The target is a glyoxalase from Actinomycetes.

Target sequence: MFKTVLTVVEDLAAAKAAWSAILGDPSTDSPYYVGWTDGDHEVGLTPVQDPADKGSVAYWHTSDIDAAMSGVVDAGGSRVKEPQDVGGGRLVAVVADPEGNRIGLIQDPA

Starting antibody Fv, numbered sequentially along each chain: VH: EVQLQQSGAELVRPGASVKLSCTASGFTFTSYYTHWVKQRPEQGLEWIGRIDPSDGSTRYAPKFQDKATITADTSSNTAYLQLSSLTSEDTAVYYCTRSNGFSLGILDYWGQGTTLTVSS VL: DIQMTQTTSSLSASLGDRVTISCRASQDIKNLLNWYQQKPDGTVKLLIYYTDDLESGVPSRFSGSGSGTDYSLTISNLEQEDIATYFCQQGLGANLTFGGGTKVEIK

Predicted starting complex, target first:
Amino acid sequence: MFKTVLTVVEDLAAAKAAWSAILGDPSTDSPYYVGWTDGDHEVGLTPVQDPADKGSVAYWHTSDIDAAMSGVVDAGGSRVKEPQDVGGGRLVAVVADPEGNRIGLIQDPA
Amino acid sequence: EVQLQQSGAELVRPGASVKLSCTASGFTFTSYYTHWVKQRPEQGLEWIGRIDPSDGSTRYAPKFQDKATITADTSSNTAYLQLSSLTSEDTAVYYCTRSNGFSLGILDYWGQGTTLTVSS
Amino acid sequence: DIQMTQTTSSLSASLGDRVTISCRASQDIKNLLNWYQQKPDGTVKLLIYYTDDLESGVPSRFSGSGSGTDYSLTISNLEQEDIATYFCQQGLGANLTFGGGTKVEIK
Repeated sequence: MFKTVLTVVEDLAAAKAAWSAILGDPSTDSPYYVGWTDGDHEVGLTPVQDPADKGSVAYWHTSDIDAAMSGVVDAGGSRVKEPQDVGGGRLVAVVADPEGNRIGLIQDPA
Repeated sequence: EVQLQQSGAELVRPGASVKLSCTASGFTFTSYYTHWVKQRPEQGLEWIGRIDPSDGSTRYAPKFQDKATITADTSSNTAYLQLSSLTSEDTAVYYCTRSNGFSLGILDYWGQGTTLTVSS
Repeated sequence: DIQMTQTTSSLSASLGDRVTISCRASQDIKNLLNWYQQKPDGTVKLLIYYTDDLESGVPSRFSGSGSGTDYSLTISNLEQEDIATYFCQQGLGANLTFGGGTKVEIK
């Protein structure tokens, strides 16, 4: 299910100011993540570490991140970022469709 | 202002059950995980488990799997910890605390704690 | 589960001292290590998250460091209000675990 849109930015303070003009005060405000909650969903900003990650990616929950990634590849897509631990047992990954549009995946522990 | 207001001290007998409460205000309750943490006298902190109030899903540390039940009531912004079959080992202070949807392992606000005494 | 060890359960220091509290994890926790302060009245607050990032409102005399399995909290200039017990906590695993705590007292 859709979870969040994460936007990777070069200047977190500038992006925070721009997004706050629409979304108001953030619910989470730290040097590594700024977030706004809208019901069950979240809009987040994080500083770029790898320039290839810059931009916005929508993230969906999956119960099996490796199977979901393999399914996208079987359909003609590609693996962009392998699963990474981000804390609390959460894994995140990125795939792309055949046109290169990125799709984010989140697997939370059972 | 963010608050996690916990219920008052409890004195209970062995073998009984108890239900502790934690009421949230100043933030969107369904956007944060609520965690429970146990501290026995002169001892460290033990993570009991957590609930996502948006869908009721829970996770428990193995030690507490058969001892604790965590629930949430989104209409009252309240999380609950129920402890069953109480023994002297359950005598402790119990804290509720929260983590946000991105930083699941960071417990950024803590309730004041509830003292539970199990005594015959 | 990932085990967290604080081998020093208490320490005494003078006002103005530099105090360092150690924490060890049973496996690499990828800098997902947090520090909490518990005051004598039982109040618990987050001090440091992700090894070295200060929570809002935490005095700059607090700092964190480490990587892999070995982490530390430093108070550069101990003050009366820093009398507390300090706990480390790993945030990598699905099951969160804490160190045993280090109580800081003034001589």

All structures and binding changes described here are computed, with designs compared by a predicted score rather than by experiment.

## Light-chain G93S

Light-chain G93S, in CDR-L3, leaves computed binding essentially unchanged. Glycine and serine both only graze target G88 and G89, so the added hydroxyl appears to find no partner. The starting design remains the baseline.

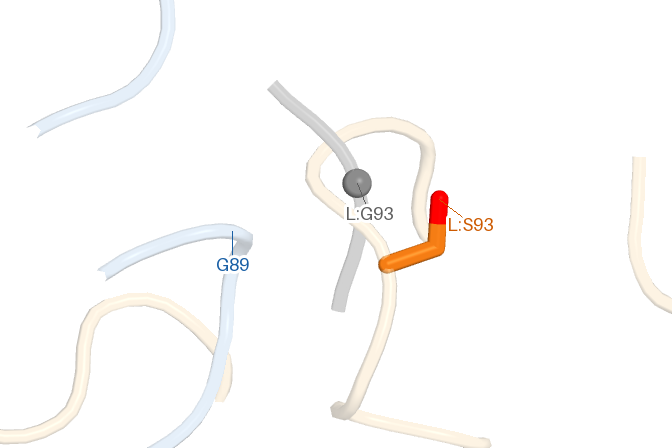
Light-chain G93S beside target G89, with the old side chain in gray, the new one in orange and the target in blue. Throughout, dashed lines are the polar contacts of just the one model drawn; the description keeps to bonds found in a majority of the models.

## Heavy-chain G105D

With heavy-chain G105D, in CDR-H3, computed binding goes up. The glycine scarcely reaches target G88, whereas the aspartate packs against target G87. Glycine leaves the target backbone exposed, and a short side chain resting there may improve the fit; no salt bridge is seen. Although light-chain L92 loses its backbone hydrogen bond to target G88, this variant becomes the baseline.

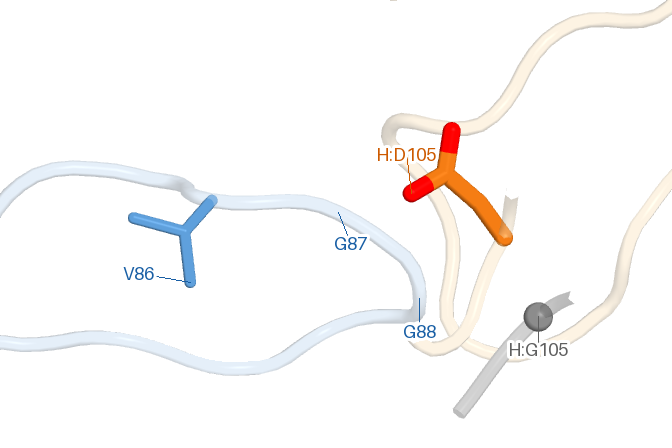
Heavy-chain G105D with target V86, G87 and G88.

## Light-chain E55A

Light-chain E55A, in CDR-L2, scores about level with the baseline. Neither residue makes a steady target contact, which probably explains why removing the charge matters so little here. Heavy-chain Y32 gains a hydrogen bond to the backbone of target D29, but the mutation is not kept.

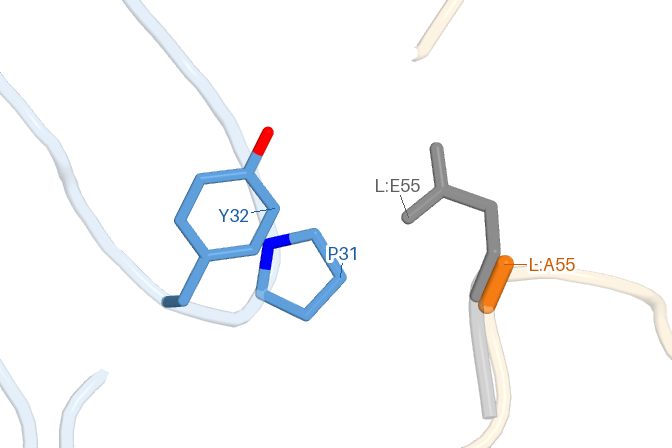
Light-chain E55A with target P31 and Y32.

## Heavy-chain N100L

Computed binding goes down with heavy-chain N100L, in CDR-H3. The asparagine packs against target T28. Leucine retains that contact and adds target Y32, while heavy-chain L104 gains packing on target G88. These additions do not explain the decline, though a polar amide may suit the surroundings of the threonine better than a hydrocarbon does. The baseline keeps asparagine.

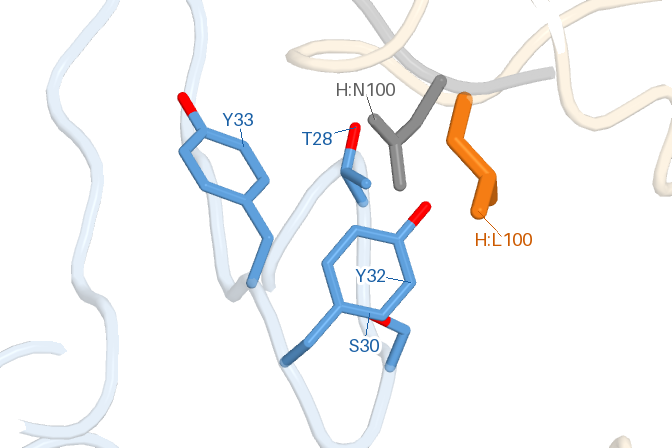
Heavy-chain N100L with target T28, S30, Y32 and Y33.

## Heavy-chain N100I

The heavy-chain N100I variant is also inferior by the score. Isoleucine extends the packing from target T28 to target Y32 and Y33. Heavy-chain L104 again gains target G88, but light-chain L32 loses its packing on target G87. Two hydrophobic replacements now touch more of the target yet score lower, suggesting that the polarity or shape of asparagine matters. The baseline is unchanged.

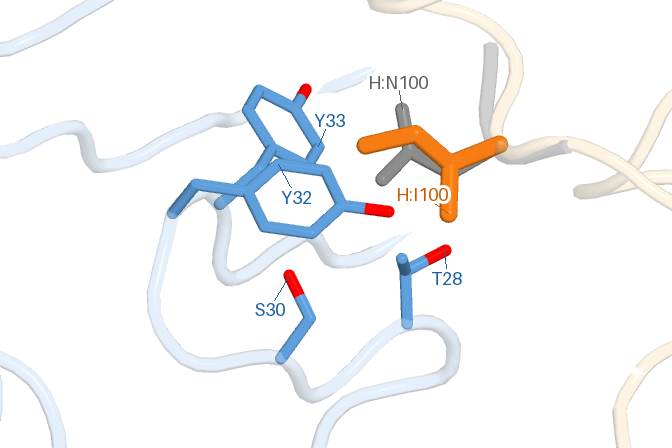
Heavy-chain N100I with target T28, S30, Y32 and Y33.

## Heavy-chain S31T

Heavy-chain S31T, in CDR-H1, makes little difference to computed binding. Serine hydrogen-bonds to target S27 and T37, while the branched threonine only brushes target T37 and E42. Heavy-chain F102 gains packing on target Y59 and V92 and replaces heavy-chain G101 in a backbone hydrogen bond to target R90. Heavy-chain N100 leaves target T28, and the salt bridge from light-chain K30 to target D85 disappears. Gains and losses seem to cancel, and the mutation is not kept.

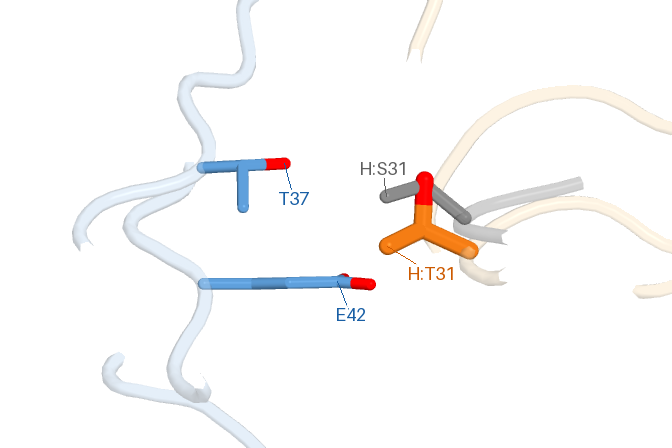
Heavy-chain S31T with target T37 and E42, the old binder being overlaid on the new pose.

## Light-chain A94T

Light-chain A94T, in CDR-L3, sends computed binding down. Both residues pack against target P109, but light-chain K30 loses its salt bridge, light-chain L92 loses its backbone hydrogen bond to target G89, and heavy-chain N100 moves from target T28 to target Y32. New hydrogen bonds from heavy-chain F102 and S103, to target R90 and V86 respectively, do not compensate. The bulkier threonine may nudge CDR-L3 out of position, and alanine stays.

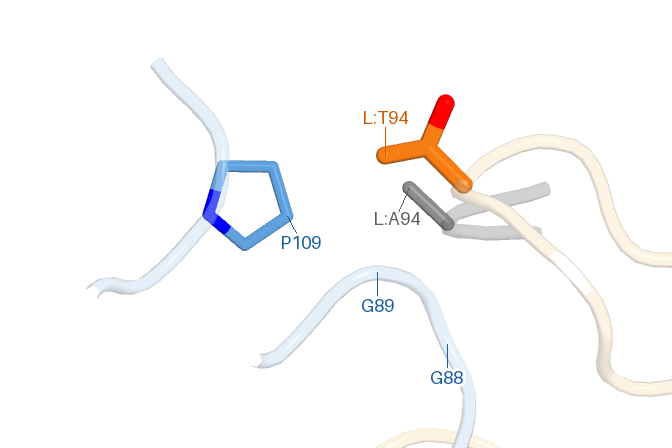
Light-chain A94T with target G88, G89 and P109.

## Heavy-chain F102I and D105G

Combining heavy-chain F102I and D105G, both in CDR-H3, gives a variant that is inferior by the score. Phenylalanine packs against target L6 and Y33; isoleucine keeps only Y33 and adds a backbone hydrogen bond to target R90. Restoring glycine at 105 gives up the packing on target G87. The pose shifts, and CDR-H1 makes new contacts with target K3, T37 and D40.

The earlier G105D result suggests that the reversion contributes, but the cost of losing the aromatic ring cannot be separated out. Neither mutation is kept.

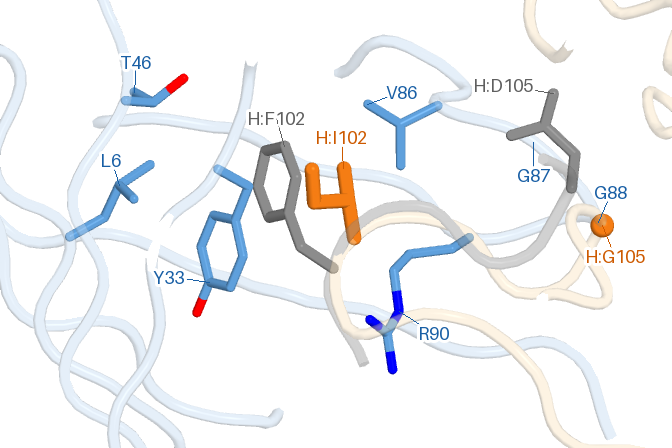
Heavy-chain F102I and D105G with target L6, Y33, T46, V86, G87, G88 and R90.

## Light-chain Y49V

Computed binding goes up with light-chain Y49V, a framework mutation next to CDR-L2. Tyrosine and valine both pack against target Y32, and the visible changes lie elsewhere. Heavy-chain T28, Y32 and Y33 gain hydrogen bonds to target T37, S27 and D108, respectively. Heavy-chain S31, N100 and G101 lose their interactions with target T37 (a hydrogen bond), T28 and R90.

The smaller valine may preserve a hydrophobic contact while letting the Fv settle differently. This variant, which also carries heavy-chain G105D, becomes the baseline.

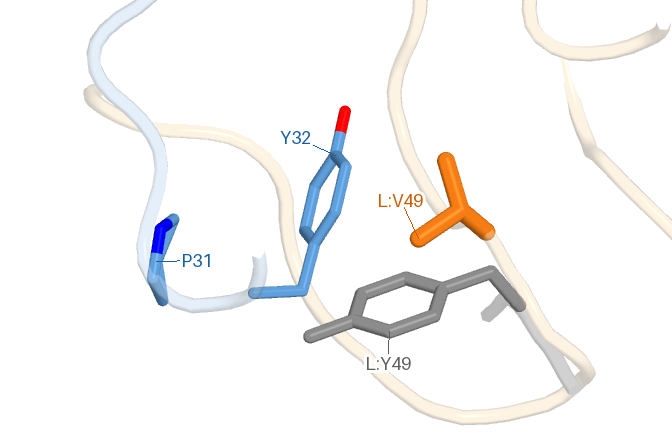
Light-chain Y49V with target P31 and Y32.

## Heavy-chain I106W

Heavy-chain I106W, in CDR-H3, is inferior to the baseline by the score. Isoleucine only grazes target Y32, whereas tryptophan packs against it. The added contact does not account for the result, although the large indole may crowd the base of the loop. Isoleucine is retained.

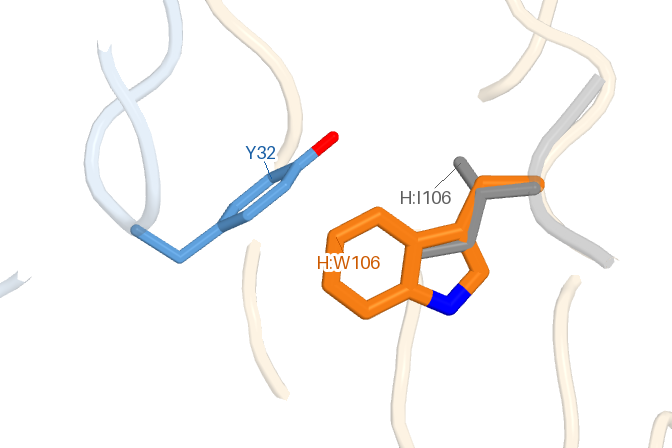
Heavy-chain I106W with target Y32.

## Light-chain G91T

With light-chain G91T, in CDR-L3, computed binding goes down sharply. The backbone hydrogen bond to target G88 survives, but heavy-chain L104 loses its backbone hydrogen bond to target G87 and heavy-chain D105 stops packing there. Light-chain E55 also loses a hydrogen bond that it makes to target Y32 in the current baseline. There is probably too little room for a branched side chain where CDR-L3 and CDR-H3 meet the target glycines. The baseline keeps G91.

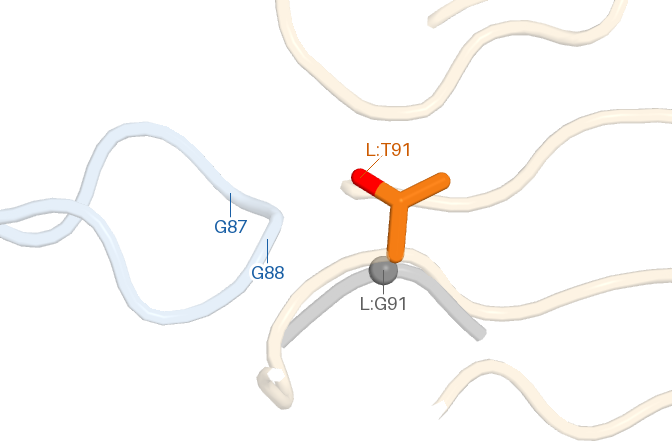
Light-chain G91T with target G87 and G88.

## Heavy-chain L104E

The heavy-chain L104E variant, altered in CDR-H3, is far inferior by the score. Leucine makes a backbone hydrogen bond to target G87 and packs against target G88, R90 and P109. With glutamate, the complex cannot be modelled reliably. Although a nearby arginine might seem to invite an acid, the site probably needs nonpolar packing, and target D108 could repel a carboxylate. Leucine stays.

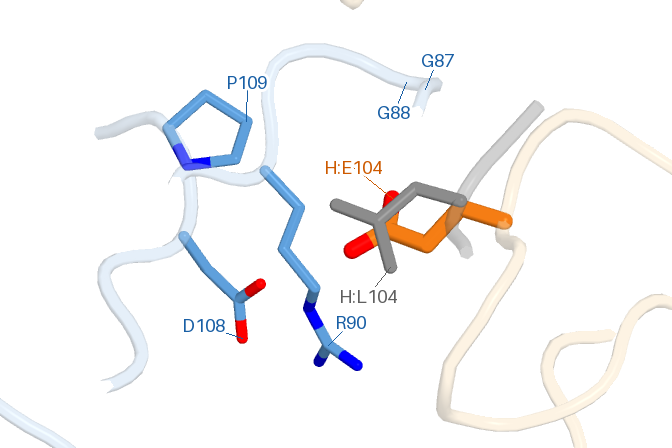
Heavy-chain L104E with target G87, G88, R90, D108 and P109.

## Heavy-chain G101Y and L104K

Heavy-chain G101Y and L104K together, both in CDR-H3, drive computed binding far down. In the baseline, G101 lies in light contact with target K3, T28, Y33, E42 and R90, and L104 packs as described above. The variant yields no trustworthy pose. Tyrosine may not fit the space around the glycine, and lysine puts a charge where leucine packs, but either could be responsible. Both are discarded.

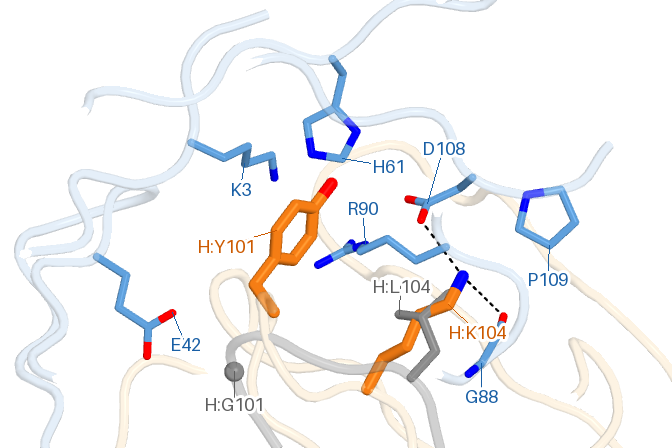
Heavy-chain G101Y and L104K with target K3, E42, H61, G88, R90, D108 and P109.

## Heavy-chain L104P and light-chain L96V

Computed binding goes down when heavy-chain L104P is paired with light-chain L96V, in CDR-L3. Proline packs only on target G87, giving up the leucine's other packing and its backbone hydrogen bond. Light-chain L96 brushes target G88, while valine has no steady contact. Hydrogen bonds from heavy-chain Y33 to target D108 and from light-chain S56 to target D29 also vanish.

Proline lacks both the reach and the backbone NH of leucine, which makes it a plausible cause, although its effect is not isolated. The baseline stands.

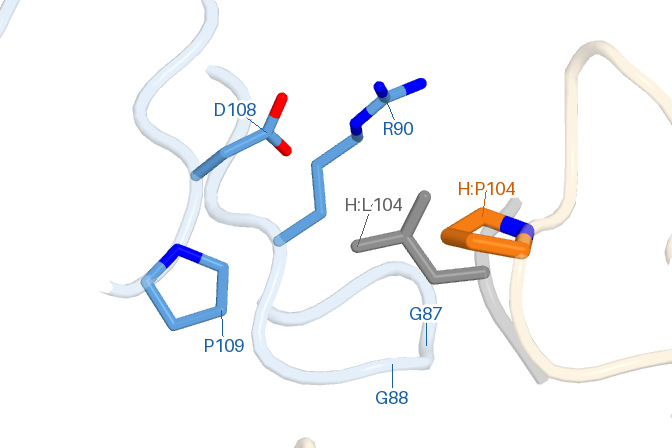
Heavy-chain L104P with target G87, G88, R90, D108 and P109.

## Heavy-chain S103Q

Heavy-chain S103Q, in CDR-H3, proves inferior by the score. Serine sits loosely against target V86, G87 and R90, whereas the longer glutamine packs on target Y32 and Y33. Heavy-chain Y32 and G101 gain interactions with target S27 and R90, respectively. However, heavy-chain L104 loses its hydrogen bond to target G87 and its packing on G88, and heavy-chain Y33 loses target D108. Glutamine may draw the loop away from the target glycines, and it is not kept.

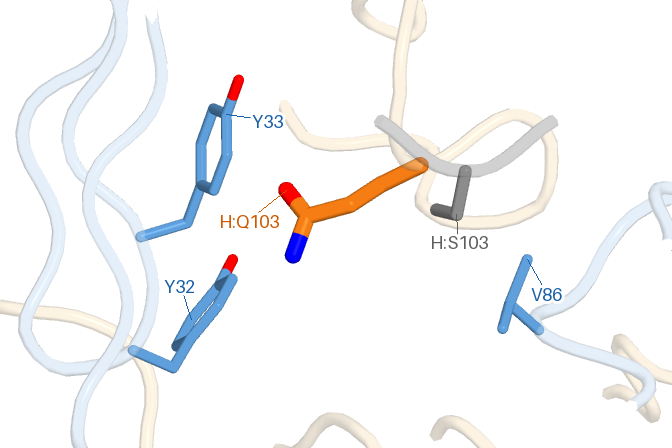
Heavy-chain S103Q with target Y32, Y33 and V86.

## Heavy-chain R59K and light-chain L32G

With heavy-chain R59K in CDR-H2 and light-chain L32G in CDR-L1, computed binding goes down. Arginine hydrogen-bonds to the backbone of target A110, which the shorter lysine scarcely reaches. Leucine packs against target G87, a contact that glycine cannot maintain. Light-chain L92 also loses packing on target D85, while light-chain G93 gains a backbone hydrogen bond to target G89. Each mutation removes an interaction, so either may contribute, and neither is kept.

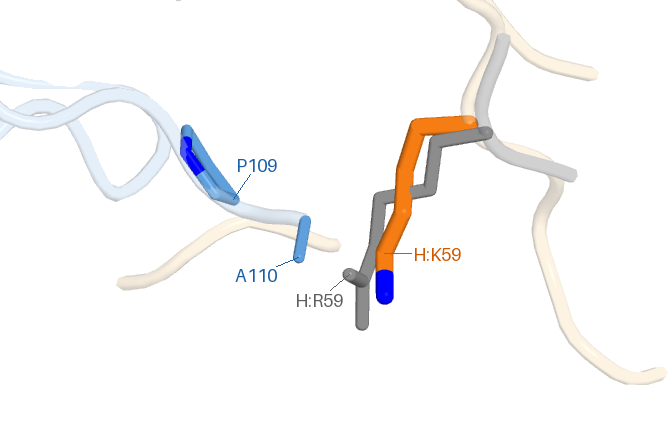
Heavy-chain R59K with target P109 and A110.

## Heavy-chain S31G and Y33W

The variant combining heavy-chain S31G and Y33W, both in CDR-H1, is superior by the score. Serine packs on target T37 and tyrosine hydrogen-bonds to target D108, but their replacements contact these residues only lightly. Elsewhere, heavy-chain Y32 gains packing on target S27, and heavy-chain S103 gains a hydrogen bond to the backbone of target V86. Heavy-chain L104 loses its hydrogen bond to target G87 and its packing on P109.

The direct contacts do not explain the gain, which may reflect a reseating of the loops and cannot be assigned to one mutation. Both are carried forward.

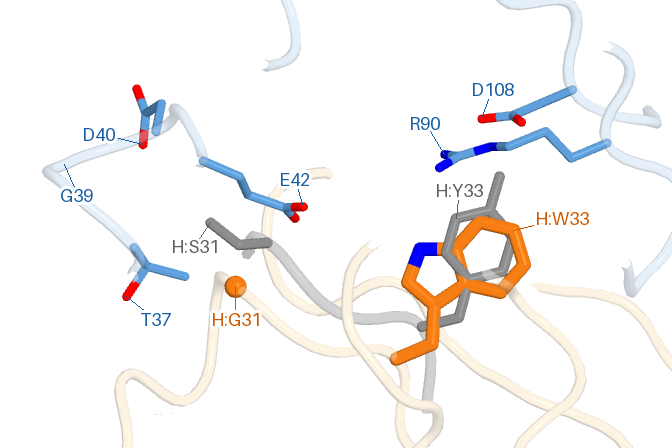
Heavy-chain S31G and Y33W with target T37, G39, D40, E42, R90 and D108.

## Resulting design

The best design carries heavy-chain S31G, Y33W and G105D with light-chain Y49V. It is far superior to the starting design by the score, and its interface is predicted with confidence.

Final sequence: VH: EVQLQQSGAELVRPGASVKLSCTASGFTFTGYWTHWVKQRPEQGLEWIGRIDPSDGSTRYAPKFQDKATITADTSSNTAYLQLSSLTSEDTAVYYCTRSNGFSLDILDYWGQGTTLTVSS VL: DIQMTQTTSSLSASLGDRVTISCRASQDIKNLLNWYQQKPDGTVKLLIVYTDDLESGVPSRFSGSGSGTDYSLTISNLEQEDIATYFCQQGLGANLTFGGGTKVEIK

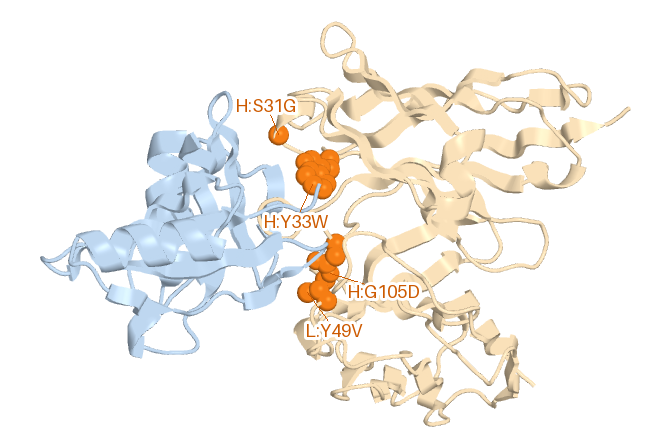
The whole final complex, with the target in pale blue, the binder in pale orange and side chains that differ from the start as orange spheres.

## What the predictions favor

The predictions favor a close fit around target D85–R90. Heavy-chain L104 supplies nonpolar packing on R90, while heavy-chain D105 and light-chain L32 cover G87. Light-chain G91 and L92 make backbone hydrogen bonds to G88 and G89, and light-chain K30 provides a positive partner for D85. Small residues are preferred at light-chain 91, at heavy-chain 103, which hydrogen-bonds to target V86, and at light-chain 94, against target P109.

The aromatic heavy-chain F102 packs among target T4, L6, Y33, Y59 and V92, and heavy-chain R59 reaches the backbone of target A110, although neither is tested alone. Target Y32 is better served by valine than tyrosine at light-chain 49. Polar groups from heavy-chain T28, Y32 and R98 and light-chain S56 engage target S27–D29 and T37. Glycine at heavy-chain 31 and tryptophan at 33 are supported only as a pair.

The predictions argue most strongly against glutamate at heavy-chain 104, the heavy-chain G101Y and L104K combination, and threonine at light-chain 91. They also disfavor leucine or isoleucine at heavy-chain 100, glutamine at 103 and tryptophan at 106. Each of these last four adds packing on target Y32 yet lowers computed binding, so more contact with that ring is not in itself an advantage.